# Side-chain choices in a nanobody designed against a DNA ligase

The target, an ATP-dependent DNA ligase from an Acidobacteriota bacterium, possibly just one domain: MTHTCFVCGWSEPRGSRPFFAALLLGIPDEQGELRYVGRVASGFTDAQLGLVWKQLQALKSRTSPLAVIPETKERAHWVKPKLAVRVQFSGWMKDGRLRRPVFEGLEIDARRERAHKERSAIAADATRRD

The starting binder, a 125-residue nanobody: EVQLLESGGGLVQPGGSLRLSCAASGRTFSLLIMGWFRQAPGKGREFVATIILILGSTYYGDSVKGRFTISRDNSKNTAYLQMNSLRAEDTAVYYCAASEHFGRYISDPNEYEYWGQGTQVTVSS

This is the structural model for those sequences.
């Protein structure tokens, strides 16, 4: 099973793991408020860890975007929920959390690249008469 | 920066229909949500509807559920609000709103970064 989730924060790493231990995930509920659905700690390549962590630094927030702030073992660092990620999971737990989620990638990267190319083409047309 | 260009407001009879459009330009590939708020005379801005662009999920204020439908044409970076079964209490200035991130409350106008100029919808006999 696969689901798109928003990154609401990260947890501090333990031991030798760089950047973050896990991404803290939210999904909008029926009222449009972000509900915590668990953490994803696996499925990242080394390159993905660094790229995601760099984007998280630009999104830092002092307050949680989650409707109910979860208790976490590691300290949580909150972010503005701009990053959407795909996760694979084995099913829904009774409390509504993802069972065994695995990171598959950032969903918005391909859209951002296409839109950037289109904007660059429009801007080039607008200035070519100079 | 993102610019929102609204159209489609007007005068309509009770029970009638109207469709609002909101075209986004600029860095539209980074938008996460688009929606509408409305403001009647003497009142604050009321949440009408929002669509989460990468999910396609839609959300509606209680007063418009079942009557209004928000949608999007991805090829045109345009959101639409189809308003059916219009009532006198739907009379308001309708503002398109958008944000590059998901806020704590999708119904809170302070969570939206970009706003259109507003278009008047009047429902009168």
């Amino acid at each position: 099973m696969t689901h798109t989730c928003f990154v609401c924060g990260w947890s501090e790493p333990r031991g030798s793991r760089p950047f973050f231990a896990a991404l803290l995930l939210g999904i909008p509920d029926e009222q449009g408020e972000l509900r915590y659905v668990g953490r994803v700690a696996s499925g990242f390549t080394d390159a993905q860890l660094g790229l995601v962590w760099k984007q998280l630094q630009a999104l830092k927030s002092r307050t949680s975007p989650l409707a109910v702030i979860p208790e976490t073992k590691e300290r949580a660092h909150w972010v503005k929920p701009k990053l959407a990620v795909r996760v694979q999971f084995s099913g829904w737990m009774k409390d509504g959390r993802l069972r065994r989620p695995v990171f598959e990638g950032l969903e918005i990267d391909a859209r951002r690249e296409r839109a950037h190319k289109e904007r660059s083409a429009i801007a080039a047309d607008a200035t070519r008469r100079d | 920066e993102v610019q929102l260009l609204e159209s489609g407001g007007g005068l309509v009879q009770p029970g009638g229909s109207l469709r609002l459009s909101c075209a986004a330009s600029g860095r539209t590939f980074s938008l996460l949500i688009m929606g509408w708020f409305r403001q009647a005379p003497g009142k604050g801005r009321e949440f009408v509807a929002t669509i989460i662009l990468i999910l396609g999920s839609t959300y509606y204020g209680d007063s418009v559920k079942g009557r209004f439908t928000i949608s999007r044409d991805n090829s045109k970076n345009t959101a639409y609000l189809q308003m059916n079964s219009l009532r006198a209490e739907d009379t308001a200035v309708y503002y398109c709103a958008a944000s590059e991130h998901f806020g704590r409350y999708i119904s809170d106008p302070n969570e939206y970064e970009y706003w259109g100029q507003g278009t008047q919808v009047t429902v009168s006999s």

The site combined a hydrophobic patch (target F6, P28 and L34) with a rim formed by target residues D29 to E33, the K80–K82 loop and a helical region around R111. Residues are numbered sequentially along each chain, not by an antibody scheme. Nothing was assayed: all structures and effects on binding were computed.

Every mutation was in the binder. Each variant was made from and compared with the parent, the best design so far, and was carried forward only where stated.

## CDR3 and the hydrophobic patch

The first variant was L53F/I106V. L53, in CDR2, only grazed target R111, and I106, in CDR3, brushed target Q31 and G32. The modelled interaction was essentially unchanged. F53 found no stable partner, while V106 lay against target G32 and formed a backbone hydrogen bond with it, bringing no evident net benefit.

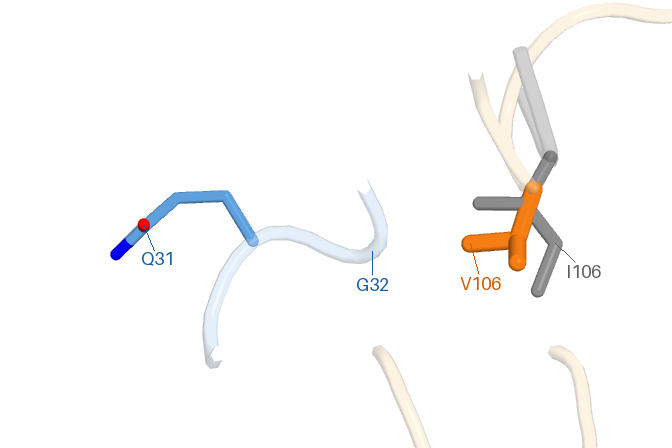
I106V beside target Q31 and G32, with the old side chain in gray, the new one in orange and target residues in blue. Throughout, dashed lines are the polar contacts of just the one model drawn; the text counts only contacts that most of the models share.

F102Y/Y105L altered two CDR3 aromatics. F102 rested on target F6, P28, G32, L34 and P81, with a backbone hydrogen bond to P81, and Y105 lay against target E33. The variant outperformed the parent in silico and replaced it. Y102 kept the ring's contacts and added a hydrogen bond to the target G32 backbone, whereas L105 scarcely reached E33. The new hydroxyl plausibly helped, although this pair could not separate the two effects.

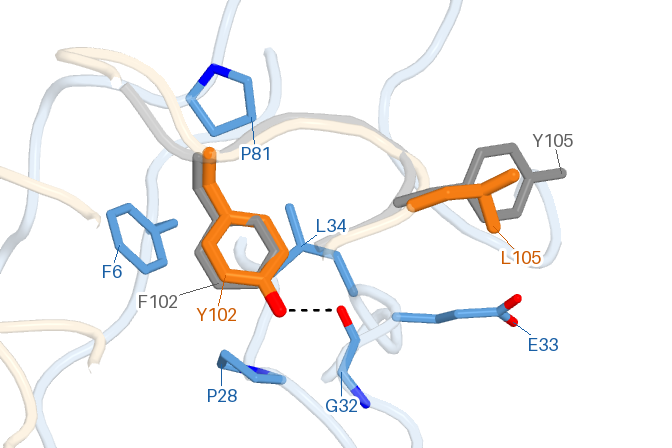
F102Y/Y105L with target F6, P28, G32, E33, L34 and P81.

Y102R exchanged that ring, seated on the patch and bonded to target G32 and P81, for a flexible, charged chain. The result was a large predicted loss. Arginine still reached target F6, L34 and the G32 backbone, but lost P28 and P81. A charge probably suited this nonpolar surface poorly.

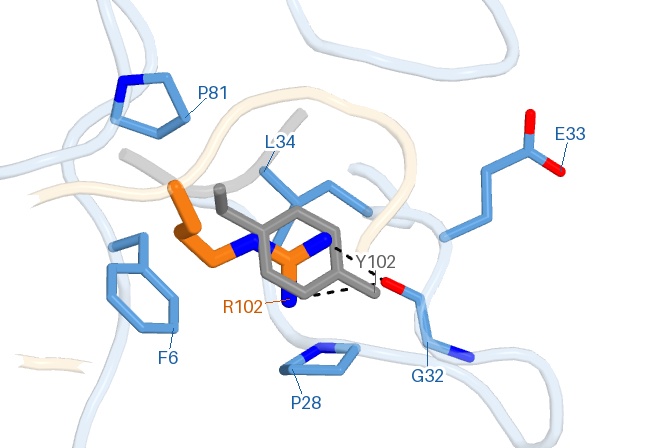
Y102R with target F6, P28, G32, E33, L34 and P81.

## CDR1, the helix and the neighboring patch

F29I changed a CDR1 residue that had touched target R112 and A115 at the start but had no consistent contact in the current parent. The mutation was expected to enhance affinity, and the variant became the parent. I29 nestled against target I108, R111 and R112, and its backbone hydrogen-bonded to R111. Nearby contacts shifted too, with binder L32 gaining target F6 and K82 while binder S30 and L31 loosened from the helix. The compact, branched side chain apparently fitted the helix better than a ring.

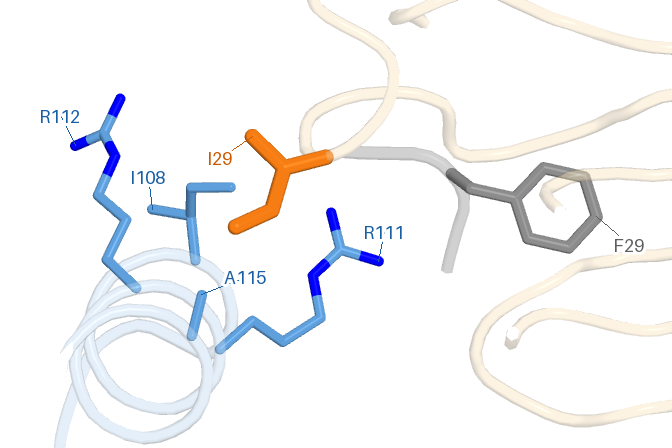
F29I with target I108, R111, R112 and A115, the old binder laid onto the new pose.

I52P/Y102R combined the arginine with a proline in CDR2. Both original residues touched target F6 and P28. The variant underperformed badly in silico, and no binding arrangement could be modelled with confidence. Proline can distort a backbone, but Y102R had already been damaging alone, so the proline's share was unknown.

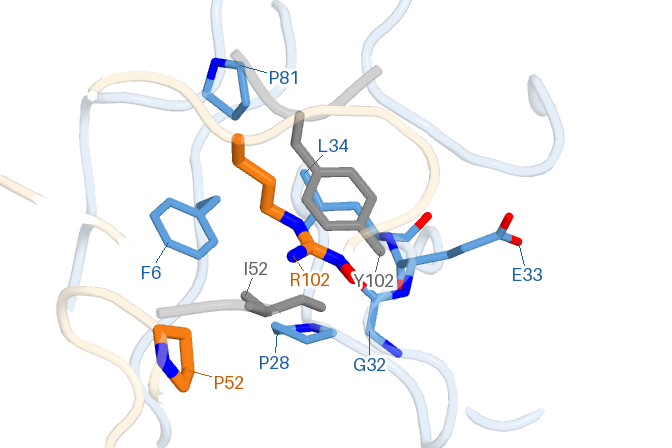
I52P/Y102R with target F6, P28, G32, E33, L34 and P81.

Y102F removed only the hydroxyl from the tyrosine bonded to target G32. The modelled interaction became much weaker. Phenylalanine retained the packing and the backbone bond to target P81, but lost the bond to G32. This isolated the hydroxyl and supported its role in the earlier gain.

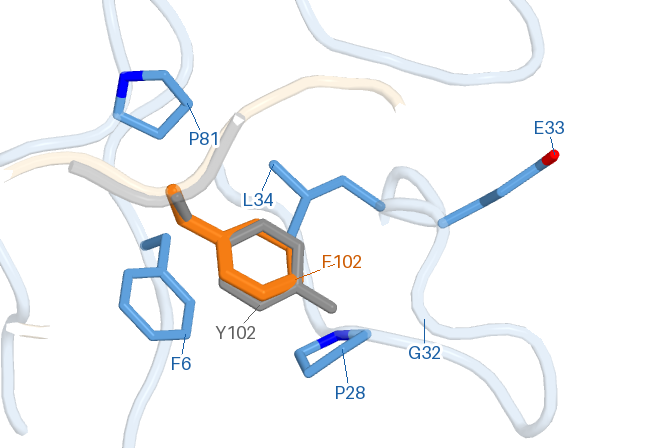
Y102F with target F6, P28, G32, E33, L34 and P81.

In L32W/E100Q, the original CDR1 leucine touched target F6 and K82, and the CDR3 glutamate formed a salt bridge with K82. The pair was expected to reduce affinity sharply. W32 spread onto target A84, E107, I108 and R111 and bonded to the K82 backbone, but neutral Q100 hardly met K82. Binder I52 and I54 also lost target P28 and E107, respectively. The missing salt bridge, crowding by tryptophan, or both may have outweighed the added contacts.

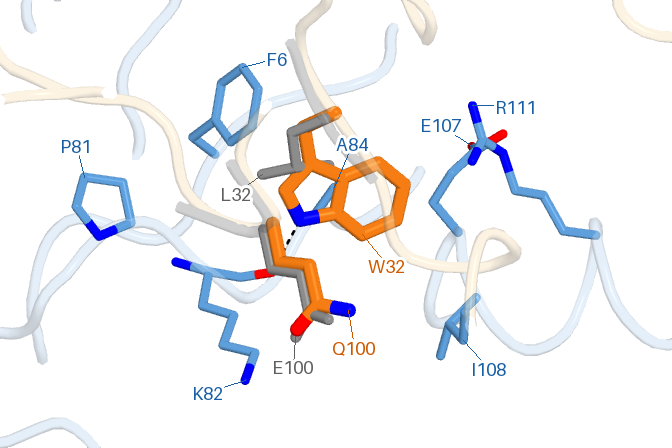
L32W/E100Q with target F6, P81, K82, A84, E107, I108 and R111.

Y102N put a small amide in place of the ring covering the patch. It produced a predicted loss, though a milder one than Y102F or Y102R. N102 kept only target F6 and the backbone bond to P81. Binder R104 and L105 gained contacts nearby, which may have cushioned the loss.

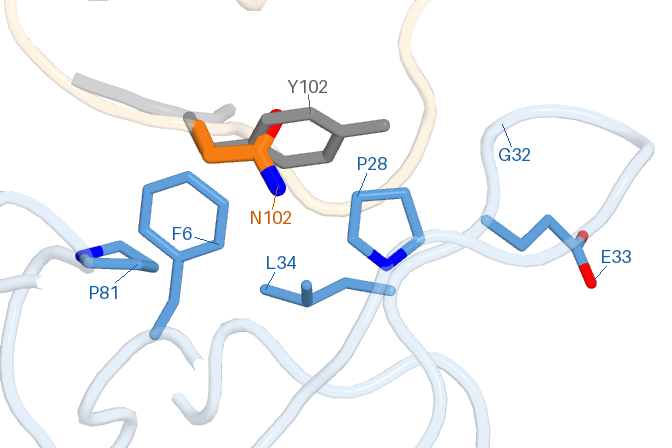
Y102N with target F6, P28, G32, E33, L34 and P81.

## The rim and the patch it borders

L32H/Y59Q made two positions more polar. L32 lay against target F6 and K82, while Y59, in CDR2, covered target E30, Q31 and G32 and bonded to the D29 backbone. The variant greatly underperformed in silico. H32 added hydrogen bonds to target R111 and the K82 backbone, and Q59 bonded to the E30 backbone instead of D29. These bonds perhaps failed to repay the cost of taking polar groups out of water, but neither mutation could be singled out.

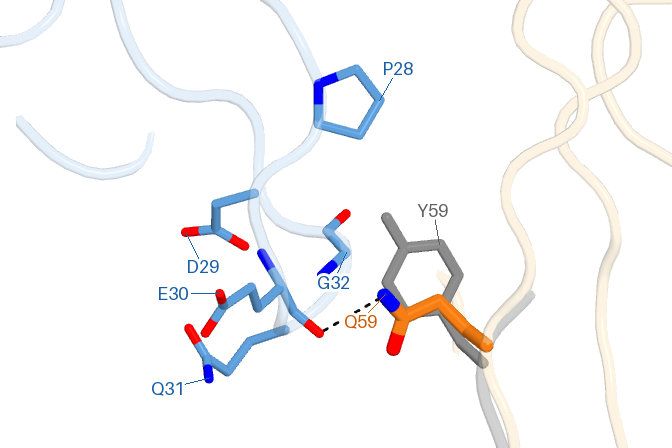
Y59Q with target P28, D29, E30, Q31 and G32.

Y59Q/Y102H replaced both the tyrosine on the rim and the one on the patch. A large predicted loss followed, with no trustworthy model of the complex. Both changes removed nonpolar surface, but there were no reliable contacts to test that explanation.

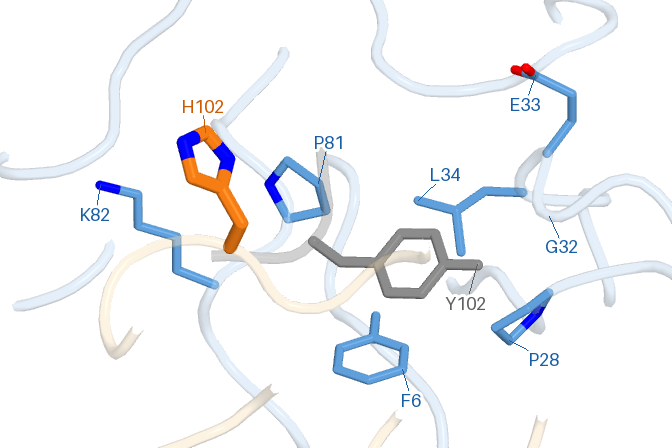
Y102H with target F6, P28, G32, E33, L34, P81 and K82.

S30I/R104F introduced two hydrophobic residues. S30 lightly touched target I108 and R111, and R104 formed a salt bridge with target E33 while resting on P65. The modelled interaction weakened greatly, and the binder's placement was uncertain. Phenylalanine could not pair with an acid, but I30 may also have been responsible.

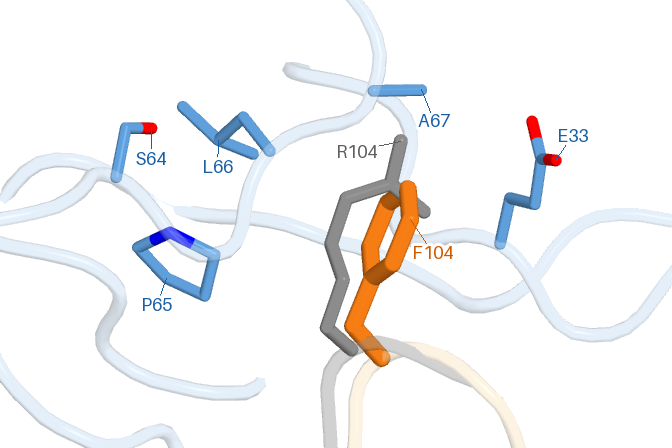
R104F with target E33, S64, P65, L66 and A67.

Y102W enlarged the ring that lay on the patch and bonded to target G32 and P81. It was expected to reduce affinity substantially. Yet tryptophan preserved those interactions and added packing against P81, and the only contact lost was between binder H101 and target K80. The contacts did not explain so large an effect.

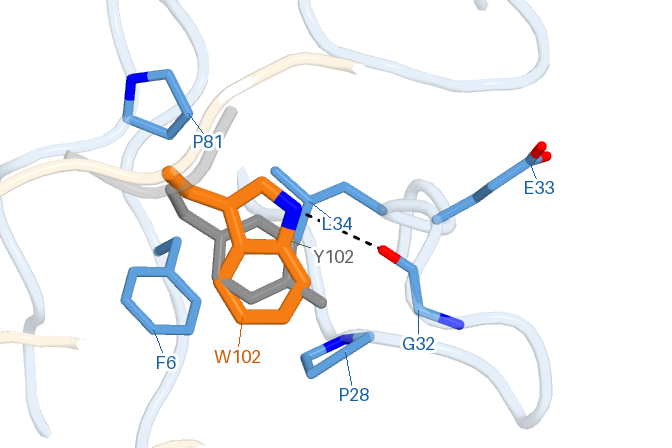
Y102W with target F6, P28, G32, E33, L34 and P81.

Y102Q/I106R changed the same tyrosine together with the isoleucine that skimmed target Q31 and G32. This variant underperformed by a wide margin in silico. Both new residues bonded to the target G32 backbone, but Q102 no longer packed against P28 or G32. As with arginine at 102, a hydrogen bond seemed insufficient without the tyrosine ring, although R106 may have contributed.

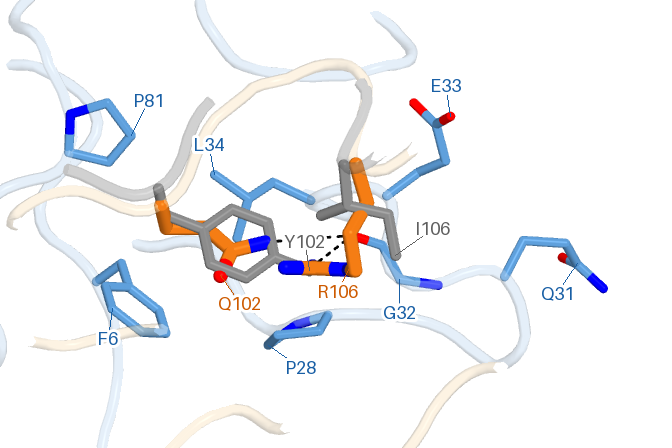
Y102Q/I106R with target F6, P28, Q31, G32, E33, L34 and P81.

## The lysine loop and the flanks of CDR3

H101I replaced a histidine lying between target K80 and K82. It gave a predicted gain and was adopted as the parent. I101 kept target K80 and exchanged K82 for P81. An aliphatic side chain probably matched the proline ring and the lysine's hydrocarbon stem better than polar histidine did.

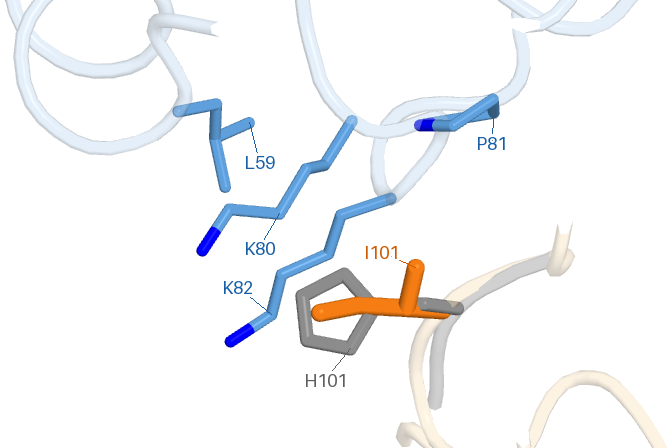
H101I with target L59, K80, P81 and K82.

R104K shortened the basic residue that paired with target E33 and touched P65. The variant performed on a par with the parent in silico. Lysine gave up both contacts and bonded to the target S64 backbone, suggesting that this particular salt bridge was replaceable.

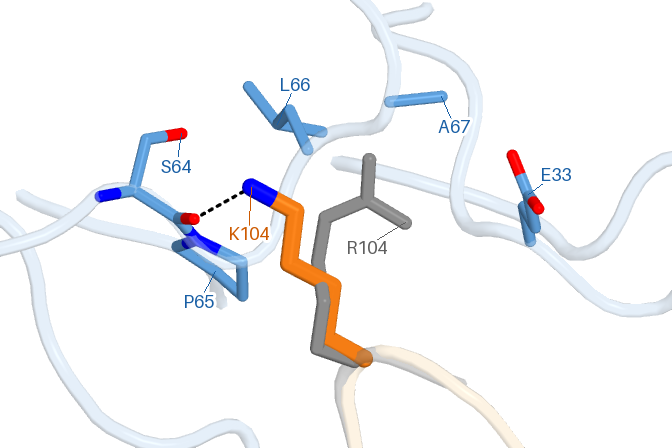
R104K with target E33, S64, P65, L66 and A67.

Y102R was then made in the I101 parent, where the tyrosine still covered the patch. The predicted loss was again large. Arginine retained target F6, L34 and the G32 hydrogen bond but lost P28 and the P81 backbone bond, so the new neighbor evidently did not relieve the mismatch.

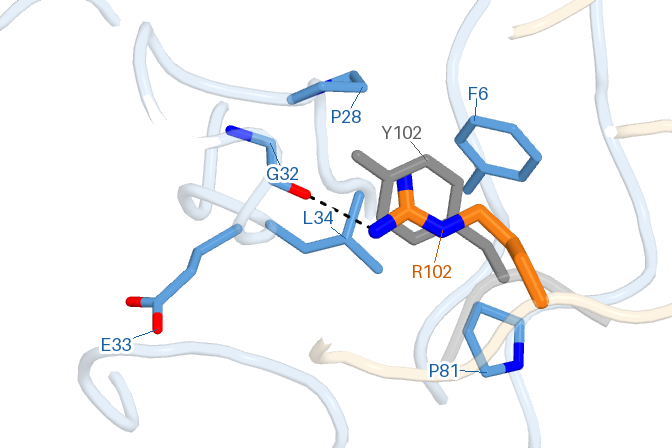
Y102R with target F6, P28, G32, E33, L34 and P81.

Y59F/L105D removed the hydroxyl bonded to target D29 and the leucine now resting on target E33. Predicted affinity stayed about the same. F59 still covered target E30, Q31 and G32, while D105 made no lasting contact. Unless the mutations offset each other, neither lost interaction mattered much.

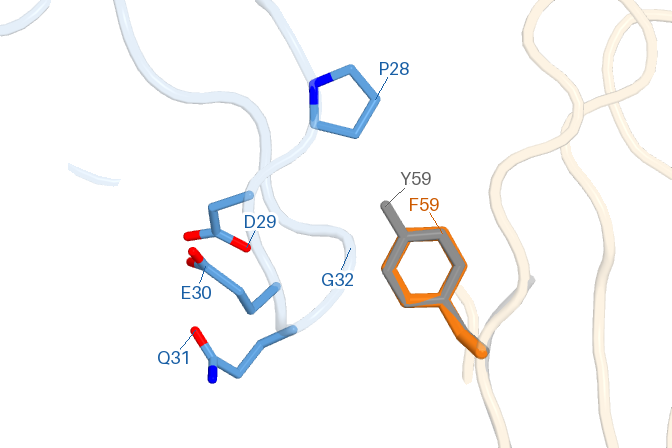
Y59F with target P28, D29, E30, Q31 and G32.

## What the target wants from a binder

The best design carried F29I/H101I/F102Y/Y105L. It far outperformed the starting nanobody in silico, and its interface was modelled with confidence.

Its sequence: EVQLLESGGGLVQPGGSLRLSCAASGRTISLLIMGWFRQAPGKGREFVATIILILGSTYYGDSVKGRFTISRDNSKNTAYLQMNSLRAEDTAVYYCAASEIYGRLISDPNEYEYWGQGTQVTVSS

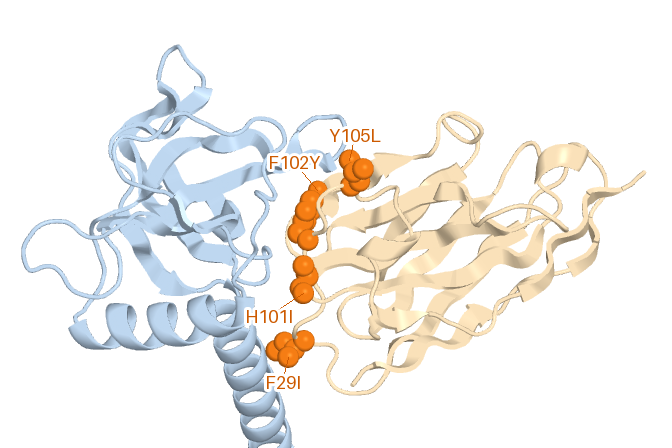
The final complex, with the target in pale blue, the binder in pale orange and side chains that differ from the start as orange spheres.

Above all, the predictions favored tyrosine at binder position 102, with its ring on target F6, P28 and L34 and its hydroxyl bonded to the G32 backbone. Phenylalanine, tryptophan, asparagine and arginine each underperformed there. Isoleucine was favored at binder position 29, against the target helix, and at 101, against target K80 and P81. Binder I52, I54 and L55 supplied further nonpolar contact around the patch.

On less direct evidence, since these positions changed only in pairs, the predictions favored keeping binder L32, an aromatic ring at 59, and E100 opposite target K82. Binder position 104 accepted either arginine or lysine, and 105 appeared tolerant. The changes to avoid were any replacement of Y102 tested here, and bulk or hydrogen bonds added at the expense of existing packing and charge pairing.